The target is bacterial aspartate 1-decarboxylase.

Target sequence: MFRTMLGGKIHRATVTEADLNYVGSITVDQDLLDAAGIYPNEKVAIVNNNNGERFETYTIAGKRGSGVICLNGAAARLVQKGDIVIIMSYVQLSEPEIAAHEPKVVLVDGNNKIRDIISYEPPHTVL

Starting nanobody, numbered sequentially along the chain: EVQLVESGGGLVQAGGSLRLSCAASGRTQFIIRSGWFRQAPGKERTFVARISWSGSSTYYADSVKGRFTISRDNAKNTVYLQMNSLKPEDTAIYYCAAKVVERYGRDPIYWGQGTQVTVSS

All structures and changes in binding described here come from computation, and none has been measured.

The first round makes the mutation R33V in the nanobody's CDR1. Arg33 forms a salt bridge with target Glu102, hydrogen-bonds to the backbone of Tyr120 and Leu127, and packs against Pro122 and Leu127. Predicted affinity falls. Valine keeps only the packing on Leu127, probably because a short, uncharged side chain can neither reach the other partners nor bond to them. The starting sequence remains the working design.

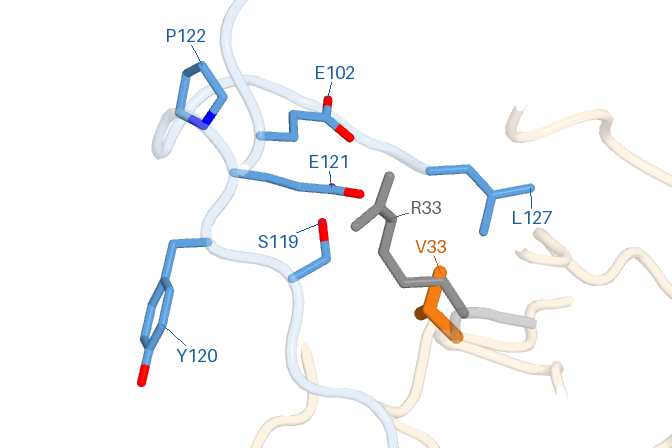
R33V, with the old side chain in gray, the new one in orange and target residues, including Glu102, Tyr120, Pro122 and Leu127, in blue. Here and below, any dashes link polar atoms that lie close in one sampled model; some don't hold up in repeat predictions, and the text doesn't count them.

Next comes F30Y, also in CDR1, where Phe30 lies against target Asp31, Asp34, Ala35 and Ile114. Computed binding goes down sharply, and the complex can no longer be modelled with confidence. Tyrosine adds only a hydroxyl, which suggests that the site has little room or no suitable partner for a polar group at the ring's tip. Phe30 stays.

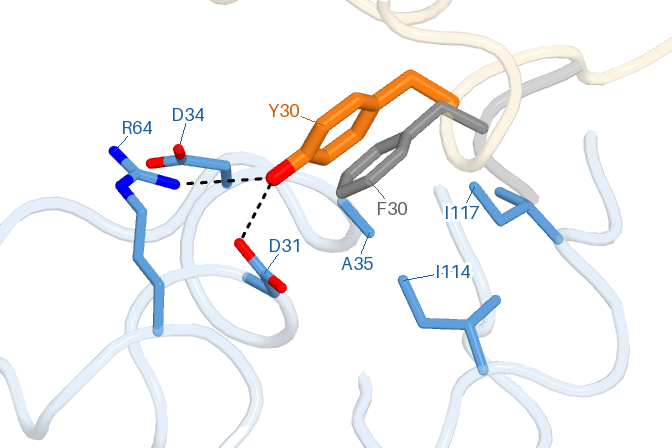
F30Y, with target Asp31, Asp34, Ala35 and Ile114.

Round three tests I31F at the neighboring CDR1 position, whose isoleucine has no steady contact with the target. Predicted affinity rises. Phenylalanine makes no steady contact either, while the nanobody's Arg27 loses a salt bridge to target Asp31 and escapes a like-charge approach to Arg64. Its Arg33 also stops bonding to target Tyr120. These contacts do not clearly explain the gain, which may come from a change in loop shape. I31F joins the working design.

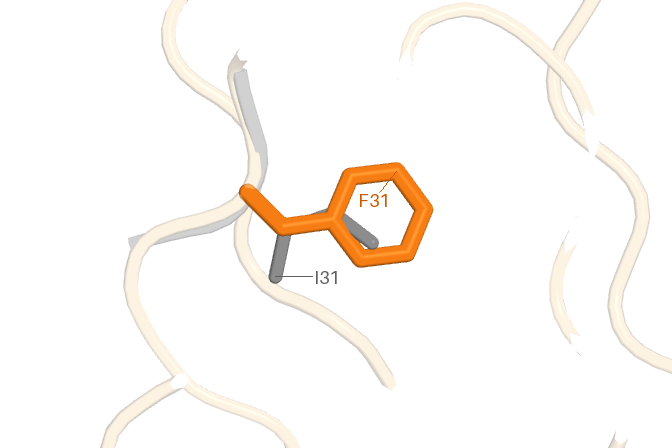
I31F, with no target residue near enough to be drawn.

The mutation R33K returns to the nanobody's Arg33, which now packs on target Pro122 and Leu127 and bonds to the Leu127 backbone. Predicted affinity is essentially unchanged. Lysine still rests on Leu127 and forms a salt bridge with target Glu121, as the nanobody's Arg50 loses its own bridge to that residue. Taken with the valine result, this suggests that a long, positive side chain suits position 33. Arginine is retained.

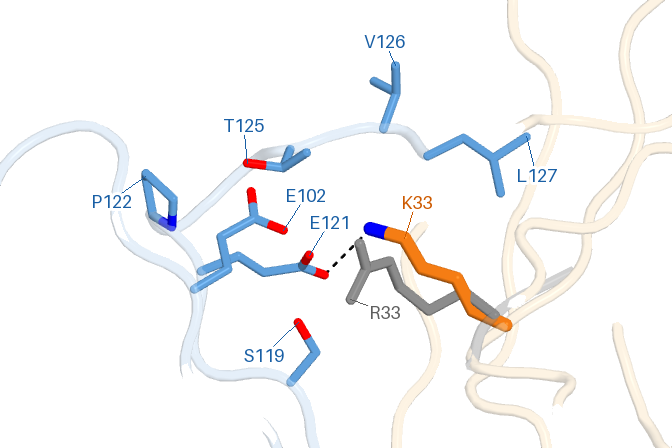
R33K, with target Glu102, Glu121, Pro122 and Leu127.

Round five combines S57H in CDR2 with V101D in CDR3. Ser57 only grazes target Glu121, whereas Val101 packs against target Ala35, Lys104 and Ile117. Predicted affinity decreases greatly, and no reliable pose emerges. Burying a carboxylate beside alanine and isoleucine could be costly even with a lysine nearby, but the histidine's share cannot be separated out. Neither mutation is kept.

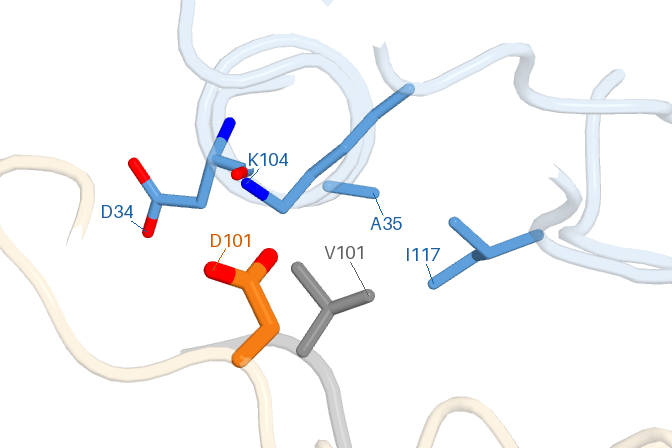
V101D, with target Ala35, Lys104 and Ile117.

With F30L, leucine replaces the CDR1 phenylalanine that currently touches target Asp31, Ala35 and Ile114. The result is a steep fall in predicted affinity, with the nanobody's placement left uncertain. Leucine is hydrophobic too, so the site seems to need the size and flat shape of the ring as well. The working design is unchanged.

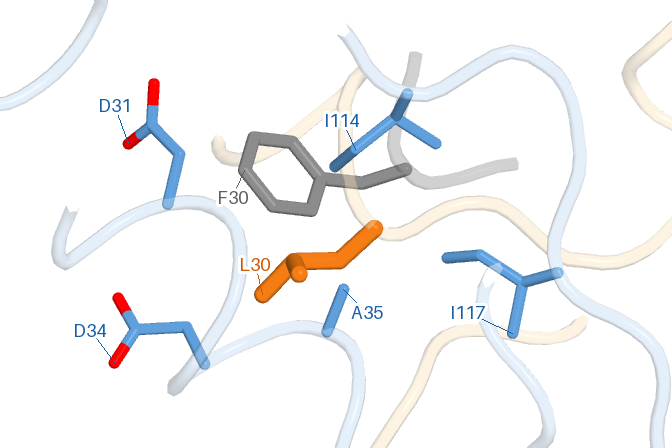
F30L, with target Asp31, Asp34, Ala35 and Ile114.

Round seven pairs two CDR3 mutations, A97R and G105Y. Ala97 brushes target Leu127, and Gly105 has no lasting contact. Computed binding goes down by a wide margin. Neither larger side chain gains a partner, the nanobody's Arg33 loses its hold on target Leu127, and its Phe47 leaves Thr125. Crowding near the target's C-terminus or the loss of a flexible glycine could be responsible, and both mutations are dropped.

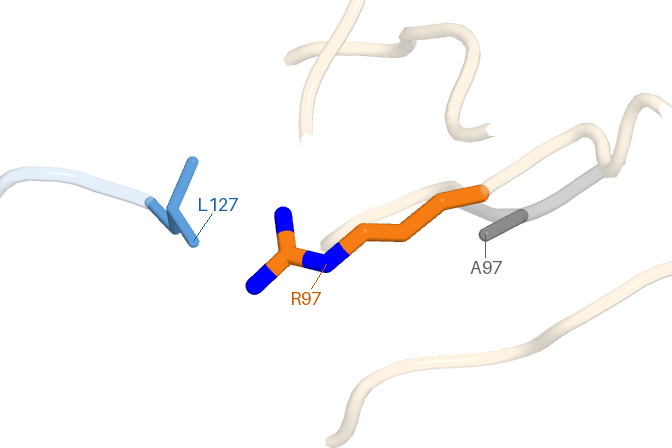
A97R, with target Leu127.

S54L in CDR2 and A98L in CDR3 are then made together. Ser54 packs against target Asp116 and hydrogen-bonds to it, while Ala98 has only a glancing contact with Leu127. Predicted affinity falls a long way, and the model finds no convincing arrangement of the two proteins. Leucine cannot supply serine's side-chain hydrogen bond, although extra bulk at position 98 may also contribute. The pair is set aside.

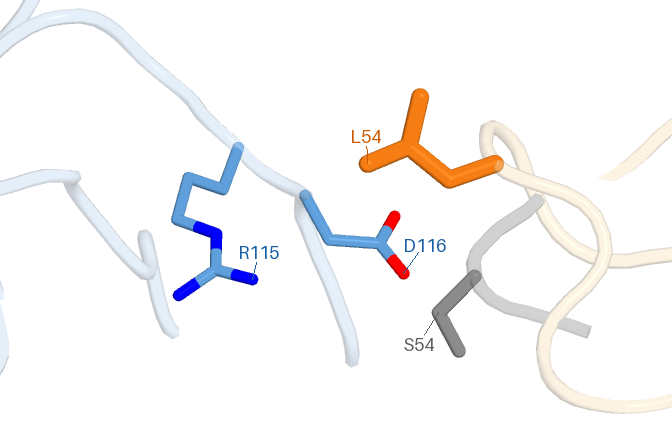
S54L, with target Arg115 and Asp116.

Round nine reverses a charge in CDR2 with R50E. Arg50 forms a salt bridge with target Glu121, bonds to the backbone of Pro122, Pro123, His124 and Val126, and packs on Pro122 and Leu127. Predicted affinity decreases. Glutamate retains just a backbone bond to His124, and although the nanobody's Lys99 takes up the bridge to Glu121, its Arg33 loses the bond to Leu127. The target's C-terminal tail probably favors arginine because it can donate hydrogen bonds to backbone carbonyls. Arg50 stays.

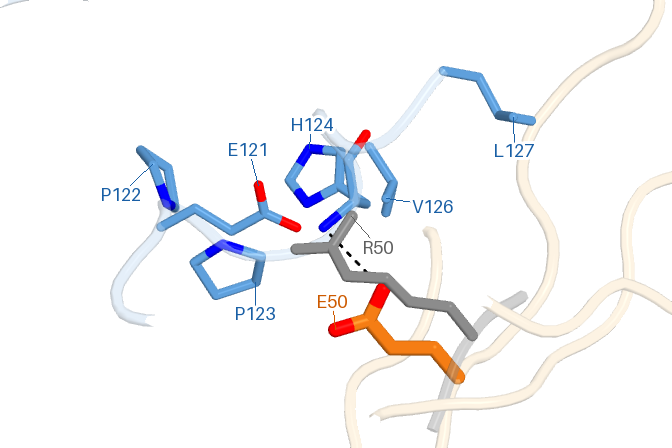
R50E, with target Glu121, Pro122, Pro123, His124, Val126 and Leu127.

The next mutation is W53P, at a CDR2 tryptophan that has no steady target contact in the working design. Computed binding goes up. Proline packs against target Asp116, a contact that the nanobody's Ser54 gives up. In CDR1, Gln29 gains a hydrogen bond to target Asp31 and Phe30 regains its packing on Asp34. A compact residue that restricts the backbone may help the loops settle against the target. W53P is carried forward.

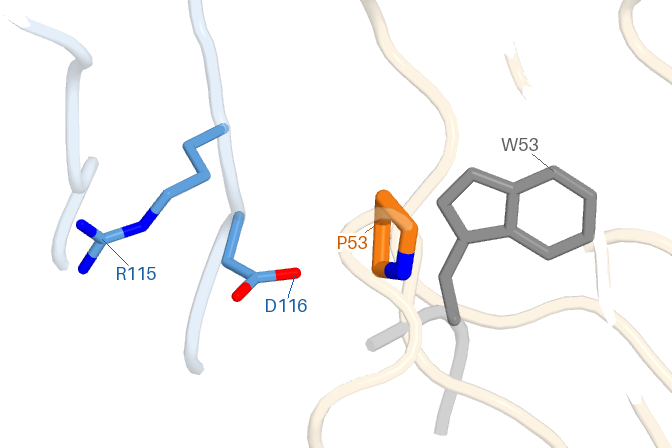
W53P, with target Arg115 and Asp116.

Round eleven tries F30L on this updated nanobody, in which Phe30 covers target Asp31, Asp34, Ala35 and Ile114. Predicted affinity falls, though less severely than before. This time a pose is obtained, with leucine touching Asp34 and Ala35 but missing Asp31 and Ile114. The smaller side chain appears to fill only part of the site, and phenylalanine is retained.

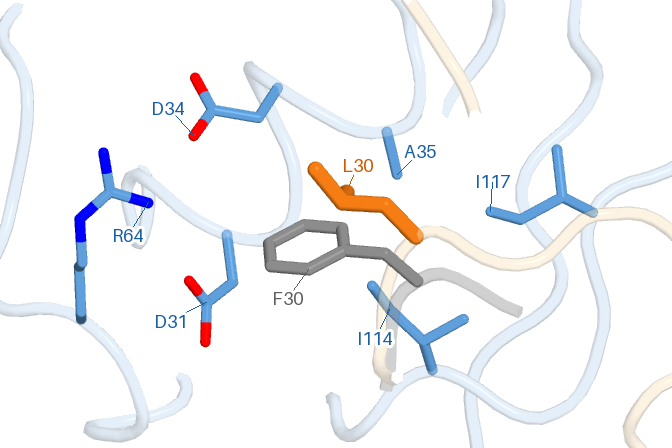
F30L in the nanobody carrying Pro53, with target Asp31, Asp34, Ala35 and Ile114.

Two CDR2 mutations follow, S52N and Y59L. Ser52 makes scant contact with target Asp116, and Tyr59 both packs on and hydrogen-bonds to target His124. Predicted affinity increases. Asn52 donates a hydrogen bond to Asp116, while Leu59 has no steady contact. The nanobody's Phe47 and Arg50 now pack on target Val126, and its Arg33 bridges to Glu121. The longer reach of asparagine is a plausible source of the gain, but so is the repacking around the tail, and neither mutation is tested alone. Both enter the working design.

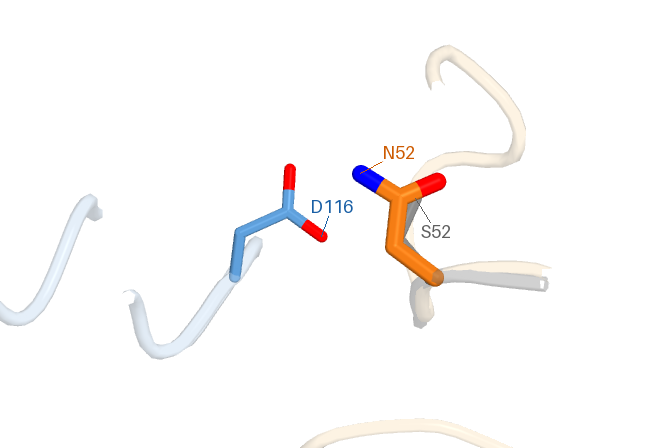
S52N, with target Asp116.

Round thirteen introduces S56R at a CDR2 serine on the fringe of target Asp116. Computed binding goes down steeply. Arginine forms no salt bridge with that aspartate, nor any other steady contact. Despite some new contacts in CDR1, the nanobody loses the bonds from Asn52 to target Asp116 and from Gln29 to target Asp31. The large side chain seems to disturb an existing fit, so Ser56 stays.

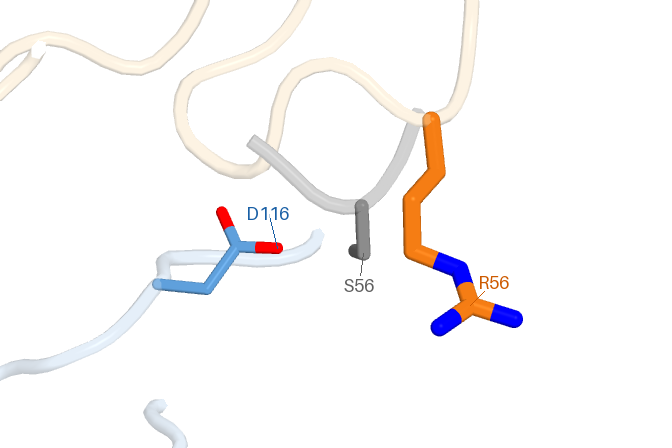
S56R, with target Asp116.

F30G removes the CDR1 ring that sits against target Asp31, Asp34, Ala35 and Ile114. A large decrease in predicted affinity follows. Glycine is left with only a faint contact to target Ile117, so the site is presumably empty and the loop looser. Phe30 is kept, having outperformed larger and smaller replacements alike.

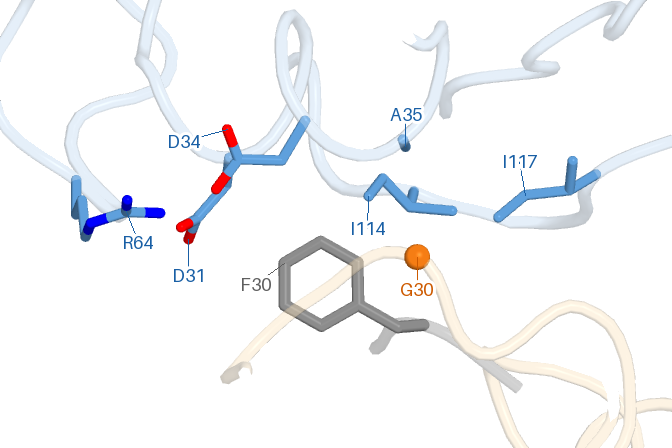
F30G, with target Asp31, Asp34, Ala35, Ile114 and Ile117.

Round fifteen makes S54H in CDR2. Ser54 now packs on target Arg115 and hydrogen-bonds to Asp116 through both its backbone and its side chain. Predicted affinity falls sharply. Histidine hardly reaches Asp116, the nanobody's Asn52 loses its bond to that residue, and its Gln29 parts from target Asp31. Histidine can form hydrogen bonds, but its ring probably does not fit where the small hydroxyl does. The mutation is discarded.

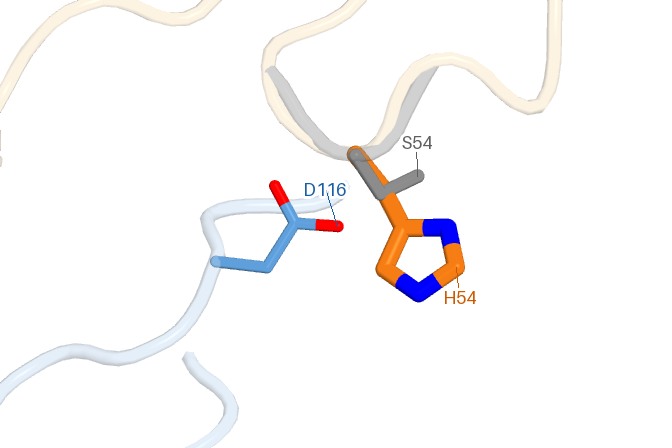
S54H, with the old binder laid onto the new pose and target Asp116 drawn.

S34K in CDR1 is next combined with S54P in CDR2. The nanobody's Ser34 lightly touches target Leu127, while Ser54 holds Arg115 and Asp116 as before. Computed binding goes down heavily. Lys34 gains no contact, and Pro54 packs on Asp116 without bonding to it. The nanobody also loses the bonds from Asn52 to Asp116 and from Arg33 to Leu127. Proline has neither a hydroxyl nor a backbone NH, which could explain the loss, though the lysine may contribute. Neither is adopted.

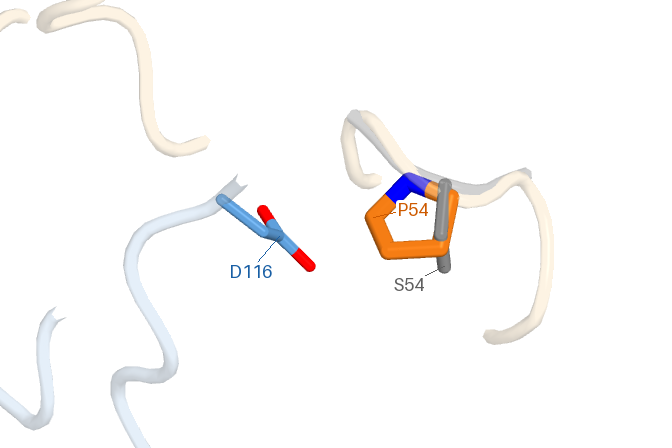
S54P, with the old binder laid onto the new pose and target Asp116 drawn.

Round seventeen makes S34L alone, at the same CDR1 serine beside target Leu127. Predicted affinity holds about level. Leucine also just skims Leu127, so the position appears to tolerate hydrophobic bulk without profiting from it. Ser34 is retained.

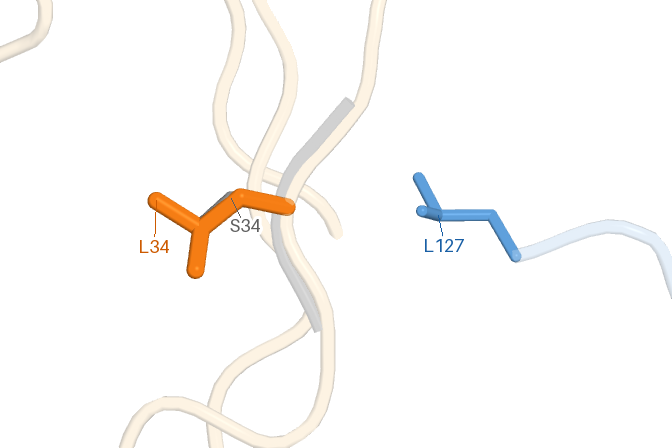
S34L, with target Leu127.

The best design overall is the one from round twelve, carrying I31F, S52N, W53P and Y59L. Its predicted affinity is far higher than that of the starting nanobody, and its interface is modelled with confidence.

Final sequence: EVQLVESGGGLVQAGGSLRLSCAASGRTQFFIRSGWFRQAPGKERTFVARINPSGSSTLYADSVKGRFTISRDNAKNTVYLQMNSLKPEDTAIYYCAAKVVERYGRDPIYWGQGTQVTVSS

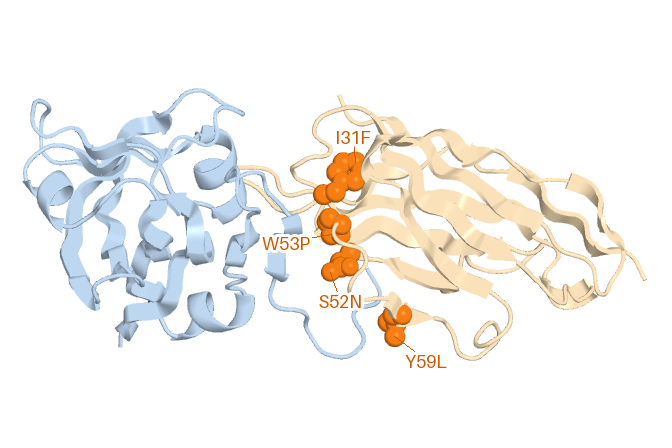
The final complex, with the target in pale blue, the nanobody in pale orange and the side chains that differ from the start as orange spheres.

Against this target, the predictions favor a binder that covers three areas. The first is the surface around target Asp31, Asp34, Ala35, Ile114 and Ile117. It prefers phenylalanine at nanobody position 30 over tyrosine, leucine or glycine. The nanobody's Gln29 and Arg103 supply polar partners for the aspartates, and its Val101 provides nonpolar packing alongside.

The second is target Asp116, where the predictions favor compact hydrogen-bond donors in CDR2: serine at position 54 and probably asparagine at 52, with proline between them.

The third is the target's tail, from Glu121 to Leu127. It favors long, positive side chains, with arginine or lysine at nanobody position 33 and arginine at 50. In the final model, the nanobody's Lys99 also bonds to the tail's backbone, while Phe37, Phe47 and Ile109 pack around Val126 and Leu127.

Away from these contacts, phenylalanine at nanobody position 31 is favored for reasons that remain unclear. The changes to avoid are a short nonpolar residue at 33, a negative charge at 50 and bulky residues at 54 or 56. Aspartate at 101 and larger residues at 97, 98 or 105 are also suspect, though each lowers predicted affinity in a pair and is never tested alone.